Scientist: The binder covers a largely hydrophobic helical face, and the neighbouring strands and loops, of a bacterial Roadblock/LAMTOR2 domain-containing protein.

The target is: MDTLASSLAMTSDSPMLSQKRYQKILKRYLNVVNAVSLLNEQGQLILNQGFSNETTLSIVAGTLIYALERISLELTWQGDRIWLGSDLVLFRWKSDRYLYLQTQIPFKTRVDELLDFLKS

The starting minibinder, our first baseline, is: DKDDEEFDKFFEKYKKKFKKLLEKLRDAEGKDSKETVELFQELQKVAVKIIKYIKHQLAKGDKEKARKALDVLLEMVAAANKVLRSLDKNQ

The two are predicted to dock like this:
């Protein structure tokens, strides 16, 4: 989680907070997430922590990204994210960066708070 | 009308195909990693066909059919991911 928190902090458009403080906040939220991956707009995997099969991860998440890049105008993103059941979320962080996260049901609210923080 | 009926049959065809592929993926139990990858690639191709149906319904202005088909696609992808997790735990 430390390496992923560092990578996400460096990928972020530097907010008013210092990188060190931003990374500390990310580490706190990432502790409640079982797996996180970062993908580009073509569905190619950039970073992965926790997903054990990267090829099938890229195929599954890439299919959603492919769909959403092609039909996103009218159909809901519900803003910037789509929850798949109660434990998986695809988040459009930037025009060219997506996060695909897995969590337990009781942590959905905290994951939404993390994503809101990243969007800020 | 005739184009609509054809597209609705198209959608039902690929829904069934996705379900069959998902069953094969579960039955494979991760014993052959090449077969597992190939099955997920086939699931992706089927999902692309369902996306074409969604785009057709949007172009027609039928947001209700497009939304229902999108919900089905999301449910299918969630099911595929659940199988992926099950296979990982069996490793």
């Amino acid at each position: 989680m430390d390496t992923l928190a560092s990578s996400l902090a460096m990928t972020s458009d530097s907010p008013m907070l210092s990188q060190k403080r931003y990374q500390k906040i990310l580490k706190r939220y990432l502790n409640v997430v079982n797996a996180v991956s970062l993908l580009n707009e073509q569905g190619q995997l950039i970073l992965n922590q926790g997903f054990s099969n990267e090829t099938t991860l890229s195929i599954v998440a890439g299919t959603l990204i492919y769909a959403l890049e092609r039909i996103s105008l009218e159909l809901t993103w519900q803003g910037d994210r789509i929850w798949l059941g109660s434990d998986l979320v695809l988040f459009r962080w930037k025009s060219d960066r997506y996060l695909y996260l897995q969590t337990q049901i009781p942590f959905k609210t905290r994951v939404d708070e993390l994503l809101d923080f990243l969007k800020s | 009308d005739k184009d609509d009926e054809e597209f609705d049959k198209f959608f039902e065809k690929y829904k069934k195909k996705f379900k069959k592929l998902l069953e094969k993926l579960r039955d494979a139990e991760g014993k052959d990693s090449k077969e597992t990858v190939e099955l997920f690639q086939e699931l992706q191709k089927v999902a692309v066909k369902i996306i074409k149906y969604i785009k057709h319904q949007l172009a027609k202005g039928d947001k209700e059919k497009a939304r229902k088909a999108l919900d089905v696609l999301l449910e299918m992808v969630a099911a595929a991911n659940k199988v992926l997790r099950s296979l990982d735990k069996n490793q």

How do they meet?

Colleague: Through the binder's second and third helices. All the structures and binding outcomes here come from computation, not measurement.

Scientist: What does changing the binder's valine 77 to leucine do?

Colleague: Predicted binding is about the same. Either side chain rests against target Leu64 from the third helix, and valine stays.

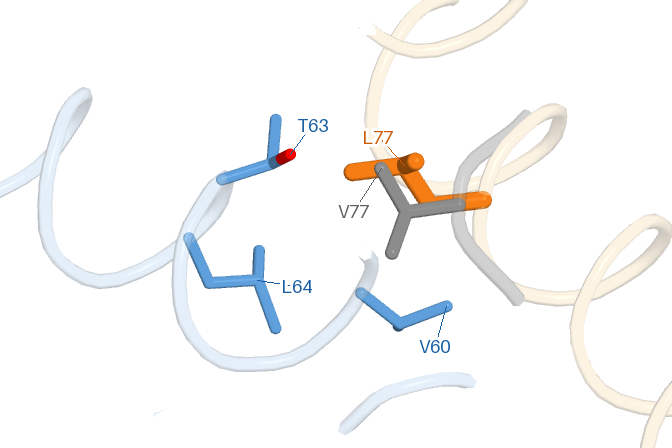
Valine 77 to leucine, with the old side chain gray, the new one orange, and target Val60, Thr63 and Leu64 blue. Here and below, any dashes link polar atoms that lie close in one sampled model; the text goes by what most predictions agree on, which may be fewer bonds.

Scientist: And valine 48 to isoleucine, in the second helix?

Colleague: Expected binding is essentially unchanged. Isoleucine meets target Tyr66 as valine does, its extra carbon finding no new partner, so the baseline stands.

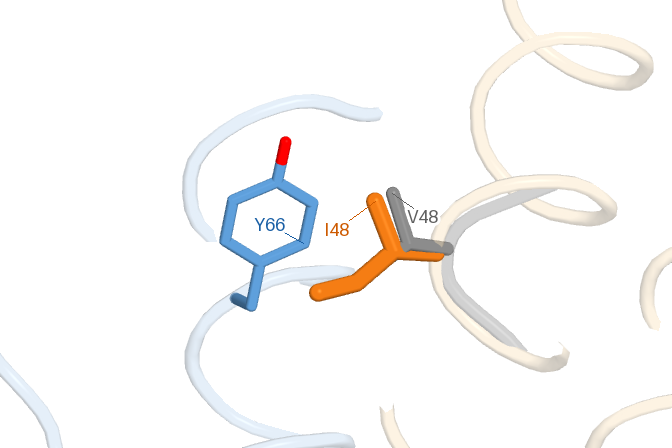
Valine 48 to isoleucine beside target Tyr66.

Scientist: What about glutamine 44 to asparagine with asparagine 81 to valine?

Colleague: The pair is predicted to diminish binding and is dropped. In the baseline, Gln44 touches target Ile59, while Asn81 touches target Leu88 and hydrogen-bonds to Tyr100. Valine cannot make that bond, but with no reliable model of this complex, the cause is uncertain.

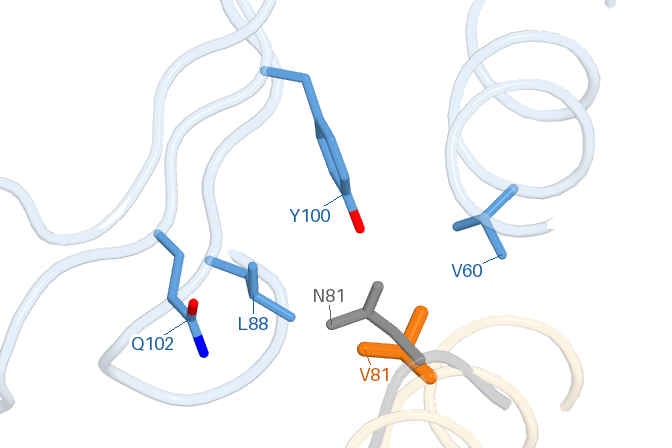
Asparagine 81 to valine near target Leu88 and Tyr100.

Scientist: Arginine 67 to glutamate, in the third helix?

Colleague: This is expected to be a weaker binder, so arginine stays. It only grazes target Leu75, Thr76 and Gln78, and the charge-reversed design has no dependable placement. The contacts don't explain the loss.

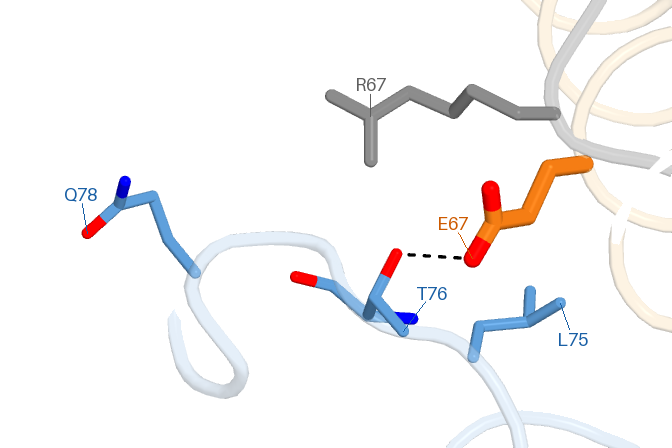
Arginine 67 to glutamate near target Leu75, Thr76 and Gln78.

Scientist: Suppose we change glutamine 44 to tyrosine and valine 48 to methionine?

Colleague: That is predicted to diminish binding, and neither is kept. The original residues lie against target Ile59 and Tyr66. Larger side chains may fit poorly there, though their arrangement is unresolved.

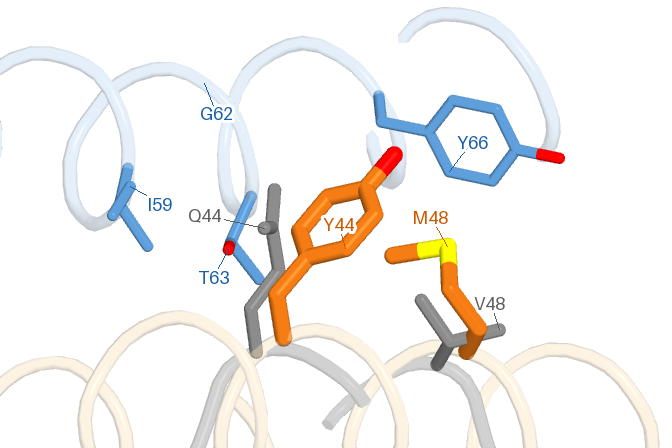
Glutamine 44 to tyrosine and valine 48 to methionine, with target Ile59, Thr63 and Tyr66.

Scientist: How about the binder's leucine 84 to phenylalanine?

Colleague: It is predicted to boost binding and becomes the baseline. From the third helix, leucine touches target Thr56, whereas the ring also reaches Phe51, Leu57, Val60 and Tyr100, probably filling a hydrophobic hollow. Binder Asn81 shifts its packing from target Leu88 to Val60, Leu84 and Tyr100, and binder Lys63 loses its salt bridge to target Glu74.

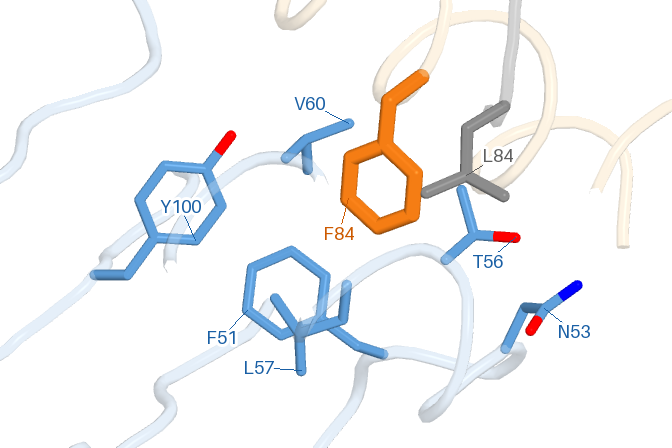
Leucine 84 to phenylalanine among target Phe51, Thr56, Leu57, Val60 and Tyr100.

Scientist: Valine 48 to tyrosine, together with aspartate 88 to isoleucine?

Colleague: The design is expected to be a much weaker binder and is discarded, with no convincing docked structure. Binder Asp88 hydrogen-bonds to the target loop at Ser52 and Asn53, which isoleucine's side chain cannot do. Tyrosine might also crowd valine's partner, target Tyr66.

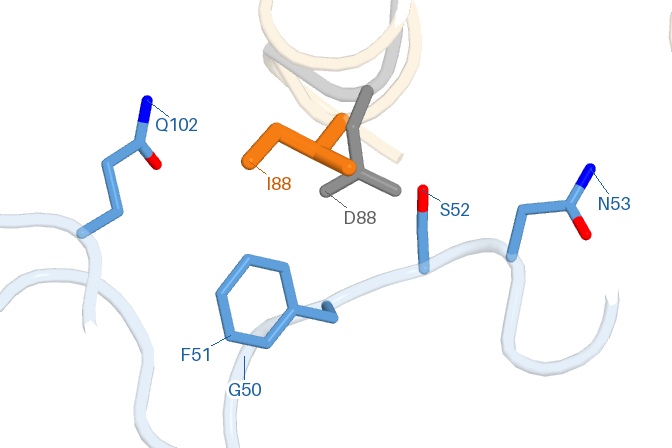
Aspartate 88 to isoleucine beside target Phe51, Ser52 and Asn53.

Scientist: What does glutamine 44 to asparagine do alone?

Colleague: On this baseline it is predicted to diminish binding, so glutamine stays. Gln44 touches target Ile59 and hydrogen-bonds to Thr63. Shortening it may cost packing, but the modelled complex is too uncertain to confirm that.

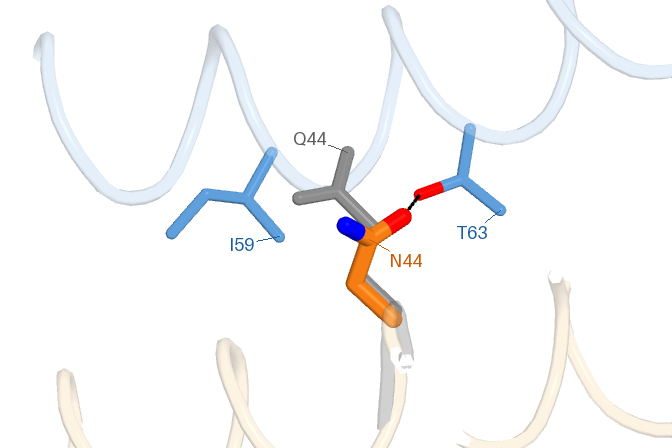
Glutamine 44 to asparagine beside target Ile59 and Thr63.

Scientist: And asparagine 81 to valine with phenylalanine 84 to arginine?

Colleague: Predicted binding diminishes sharply, and both are rejected. No trustworthy placement emerges. Losing Asn81's hydrogen bond to target Tyr100 could contribute, as could putting a charge in the ring's hydrophobic hollow.

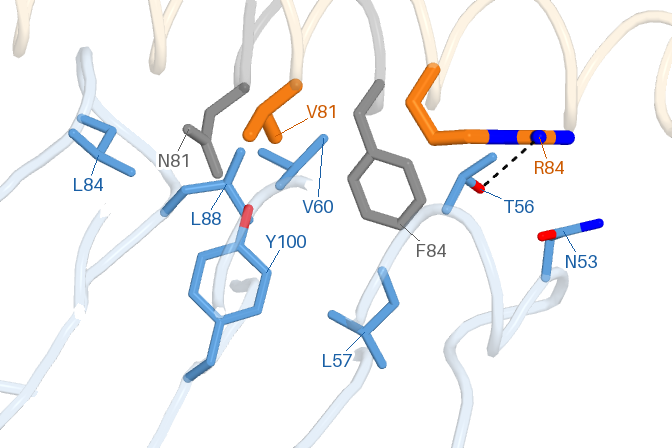
Phenylalanine 84 to arginine and asparagine 81 to valine, near target Leu57, Val60 and Tyr100.

Scientist: In the second helix, what about phenylalanine 40 to tyrosine and leucine 58 to phenylalanine?

Colleague: A much weaker binder is expected, so the baseline holds. Phe40 sits against target Thr56, Ile59 and Val60, and Leu58 against target Leu75. Either the added hydroxyl or the bulkier residue at 58 might fit badly, and there is no reliable structure to consult.

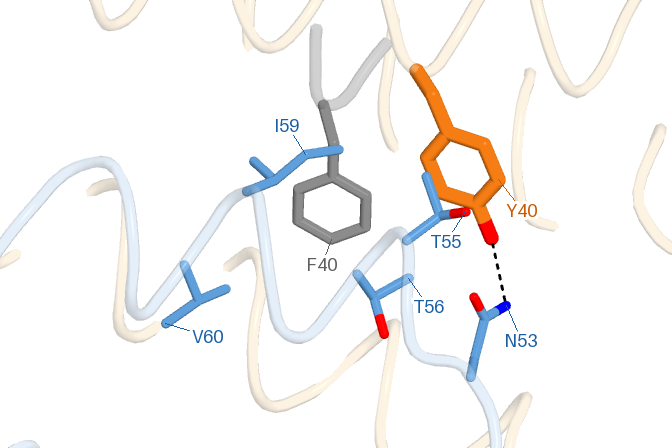
Phenylalanine 40 to tyrosine near target Thr56, Ile59 and Val60.

Scientist: Phenylalanine 40 to glutamine?

Colleague: This alone is predicted to diminish binding greatly, and it is dropped. The binder's placement becomes uncertain. A polar amide is presumably a poor replacement for a ring covering target Ile59 and Val60.

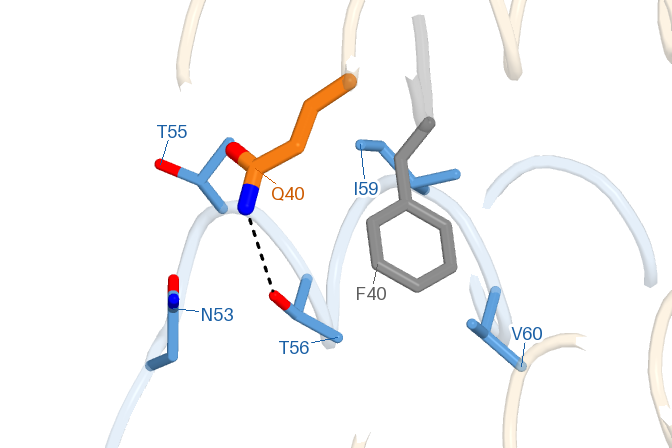
Phenylalanine 40 to glutamine near target Thr56, Ile59 and Val60.

Scientist: What about leucine 70 to serine with valine 77 to leucine?

Colleague: Together they are predicted to boost binding greatly, giving a new baseline. In the third helix, Leu70 lies against target Ile71 and Thr76, whereas serine only brushes Ile71 and Leu75. Leu77 reaches target Thr63 as well as Leu64, and binder Leu58 gains contact with target Glu74. Since Leu77 alone makes little difference in the starting design, shrinking one position while enlarging another may seat the helix better.

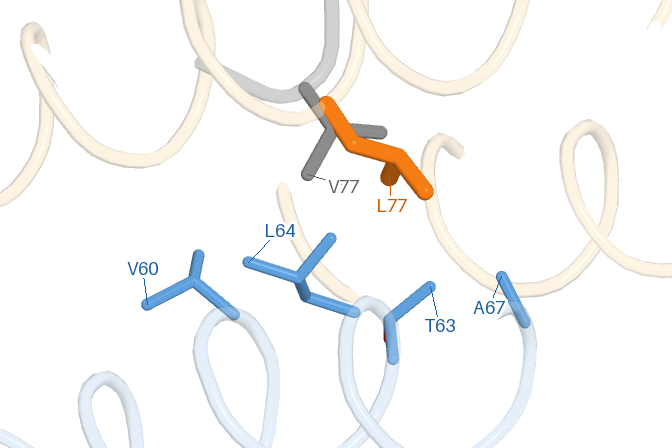
Valine 77 to leucine beside target Thr63 and Leu64.

Scientist: Phenylalanine 40 to methionine, plus valine 48 to glutamate?

Colleague: That is expected to be a far weaker binder, and neither carries forward. The ring against target Thr56 and Val60 disappears, and a charge arrives where valine skims target Tyr66. The complex is unresolved, but losing the ring is a plausible cause.

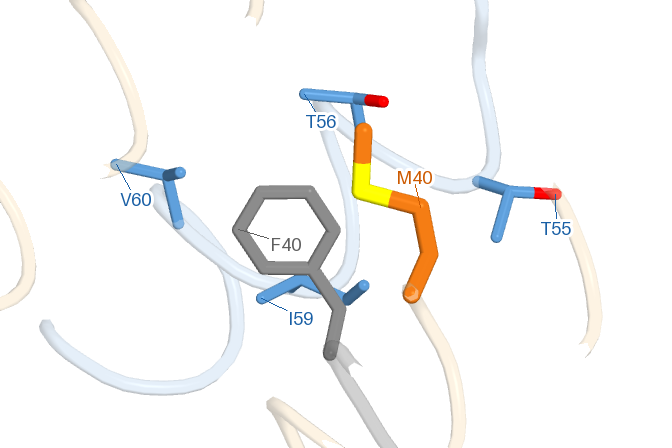
Phenylalanine 40 to methionine near target Thr56 and Val60.

Scientist: How do isoleucine 51 to valine and leucine 74 to glutamate fare?

Colleague: Predicted binding stays level, so the baseline remains. Valine keeps the second helix's contacts with target Tyr66, Ala67 and Arg70. Binder Leu74 only grazes target Leu64 and Leu68, while glutamate meets target Trp77. Binder Asn81 loses target Val60, so small effects may cancel.

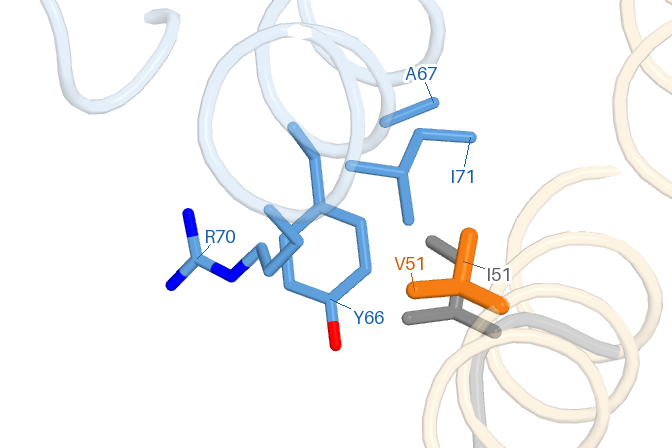
Isoleucine 51 to valine beside target Tyr66, Ala67 and Arg70.

Scientist: Glutamine 44 to arginine with asparagine 81 to valine?

Colleague: The pair is predicted to diminish binding severely and is set aside. Arginine still hydrogen-bonds to target Thr63 but leaves Ile59. Valine retains packing against target Val60, Leu84 and Tyr100 but loses the hydrogen bond to Tyr100. Either loss could matter.

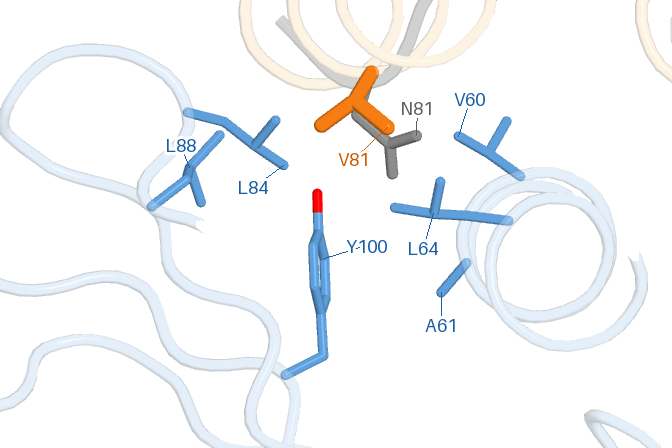
Asparagine 81 to valine among target Val60, Leu84 and Tyr100.

Scientist: And leucine 58 to lysine?

Colleague: Binding is expected to be much the same, and leucine stays. Both rest against target Glu74. Despite its opposite charge, lysine forms no modelled salt bridge.

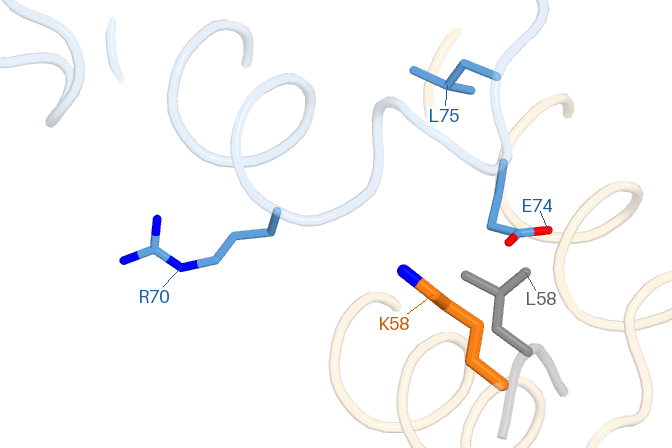
Leucine 58 to lysine near target Arg70, Glu74 and Leu75.

Scientist: What about glutamine 44 to asparagine with lysine 82 to arginine?

Colleague: This is expected to be a stronger binder and becomes the baseline. Asn44 leaves target Ile59 but keeps the hydrogen bond to Thr63. In the third helix, Arg82 retains lysine's contact with target Leu84, adds a hydrogen bond to its backbone and reaches Gly85. Binder Ala78 also meets target Leu84. Given asparagine's earlier result alone, arginine is the likelier contributor, though the baselines differ.

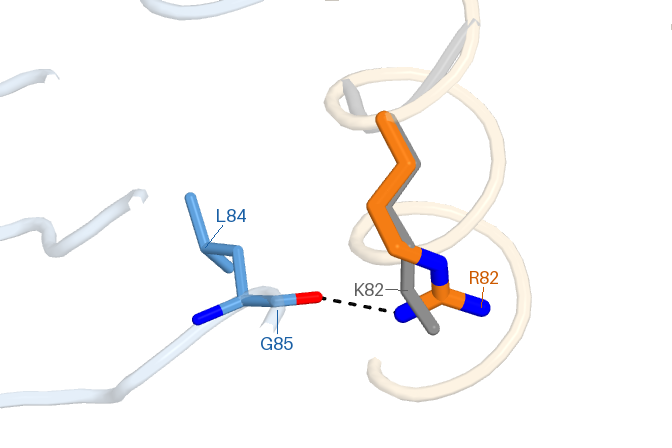
Lysine 82 to arginine beside target Leu84 and Gly85.

Scientist: Isoleucine 54 to glutamate and alanine 78 to glycine?

Colleague: Predicted binding diminishes steeply, so both are dropped. The design has no credible placement. Glutamate puts a charge where Ile54 meets the hydrophobic target Ile71, while glycine removes the methyl group against target Leu84 and may loosen the third helix.

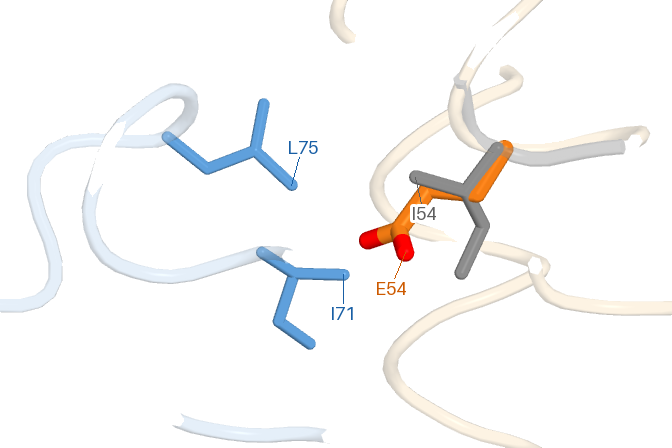
Isoleucine 54 to glutamate, overlaid on the baseline's pose, with target Ile71 and Leu75.

Scientist: And phenylalanine 84 to serine?

Colleague: It is expected to be a much weaker binder, and the ring stays. Serine hydrogen-bonds to target Thr56 but abandons Phe51, Leu57 and Val60. Binder Leu74 gains target Ile82, yet binder Gln41 loses target Ile59, and target Leu84 loses Asn81's packing and Arg82's hydrogen bond. A small polar group apparently cannot make up for the emptied hollow.

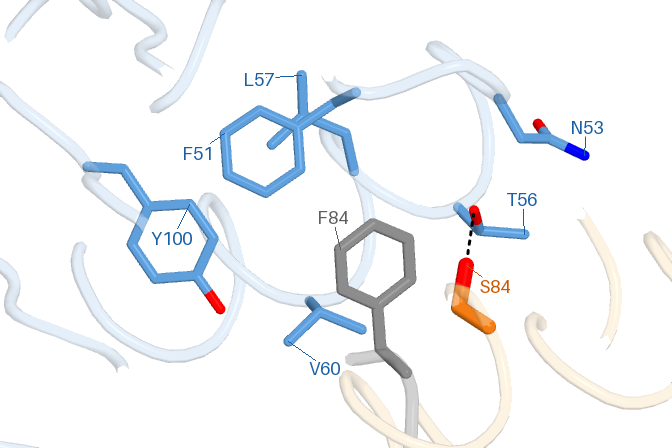
Phenylalanine 84 to serine among target Phe51, Thr56, Leu57 and Val60.

Scientist: Which design is best overall?

Colleague: The one combining glutamine 44 to asparagine, leucine 70 to serine, valine 77 to leucine, lysine 82 to arginine and leucine 84 to phenylalanine. It is expected to be a far stronger binder than the start, and its interface is confidently modelled.

Its sequence is: DKDDEEFDKFFEKYKKKFKKLLEKLRDAEGKDSKETVELFQELNKVAVKIIKYIKHQLAKGDKEKARKASDVLLEMLAAANRVFRSLDKNQ

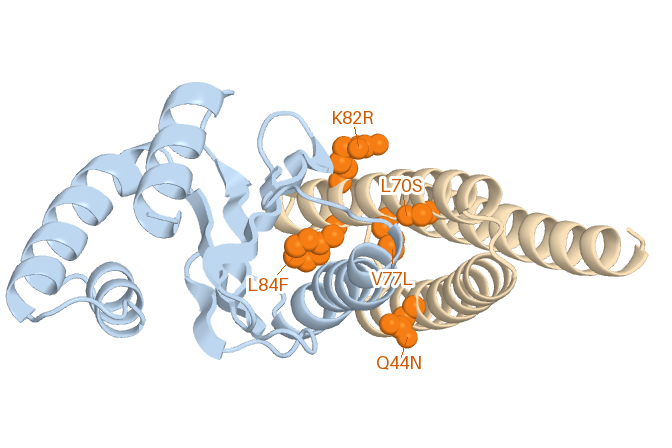
The final complex, with the target pale blue, the binder pale orange and side chains that differ from the start as orange spheres.

Scientist: So what does this target want from a binder?

Colleague: The predictions favor phenylalanines at binder positions 40 and 84, around target Thr56 and Val60, with hydrophobic residues at 48, 51 and 54 continuing along the target helix. They favor leucine at 77 paired with a small serine at 70, and arginine at 82 reaching the target strand, paired with asparagine at 44 bonding to target Thr63. The best design also keeps hydrogen bonds from Asn81 to target Tyr100 and from Asp88 to the target loop at Ser52 and Asn53.

They tolerate conservative substitutions at 48 and 51, and lysine at 58. They disfavor polar replacements for either phenylalanine, glutamate at 67, and asparagine at 44 on its own. Valine at 81, isoleucine at 88, glutamate at 54, glycine at 78 and much bulkier residues at 44 or 48 also look worth avoiding, though that evidence comes only from paired substitutions.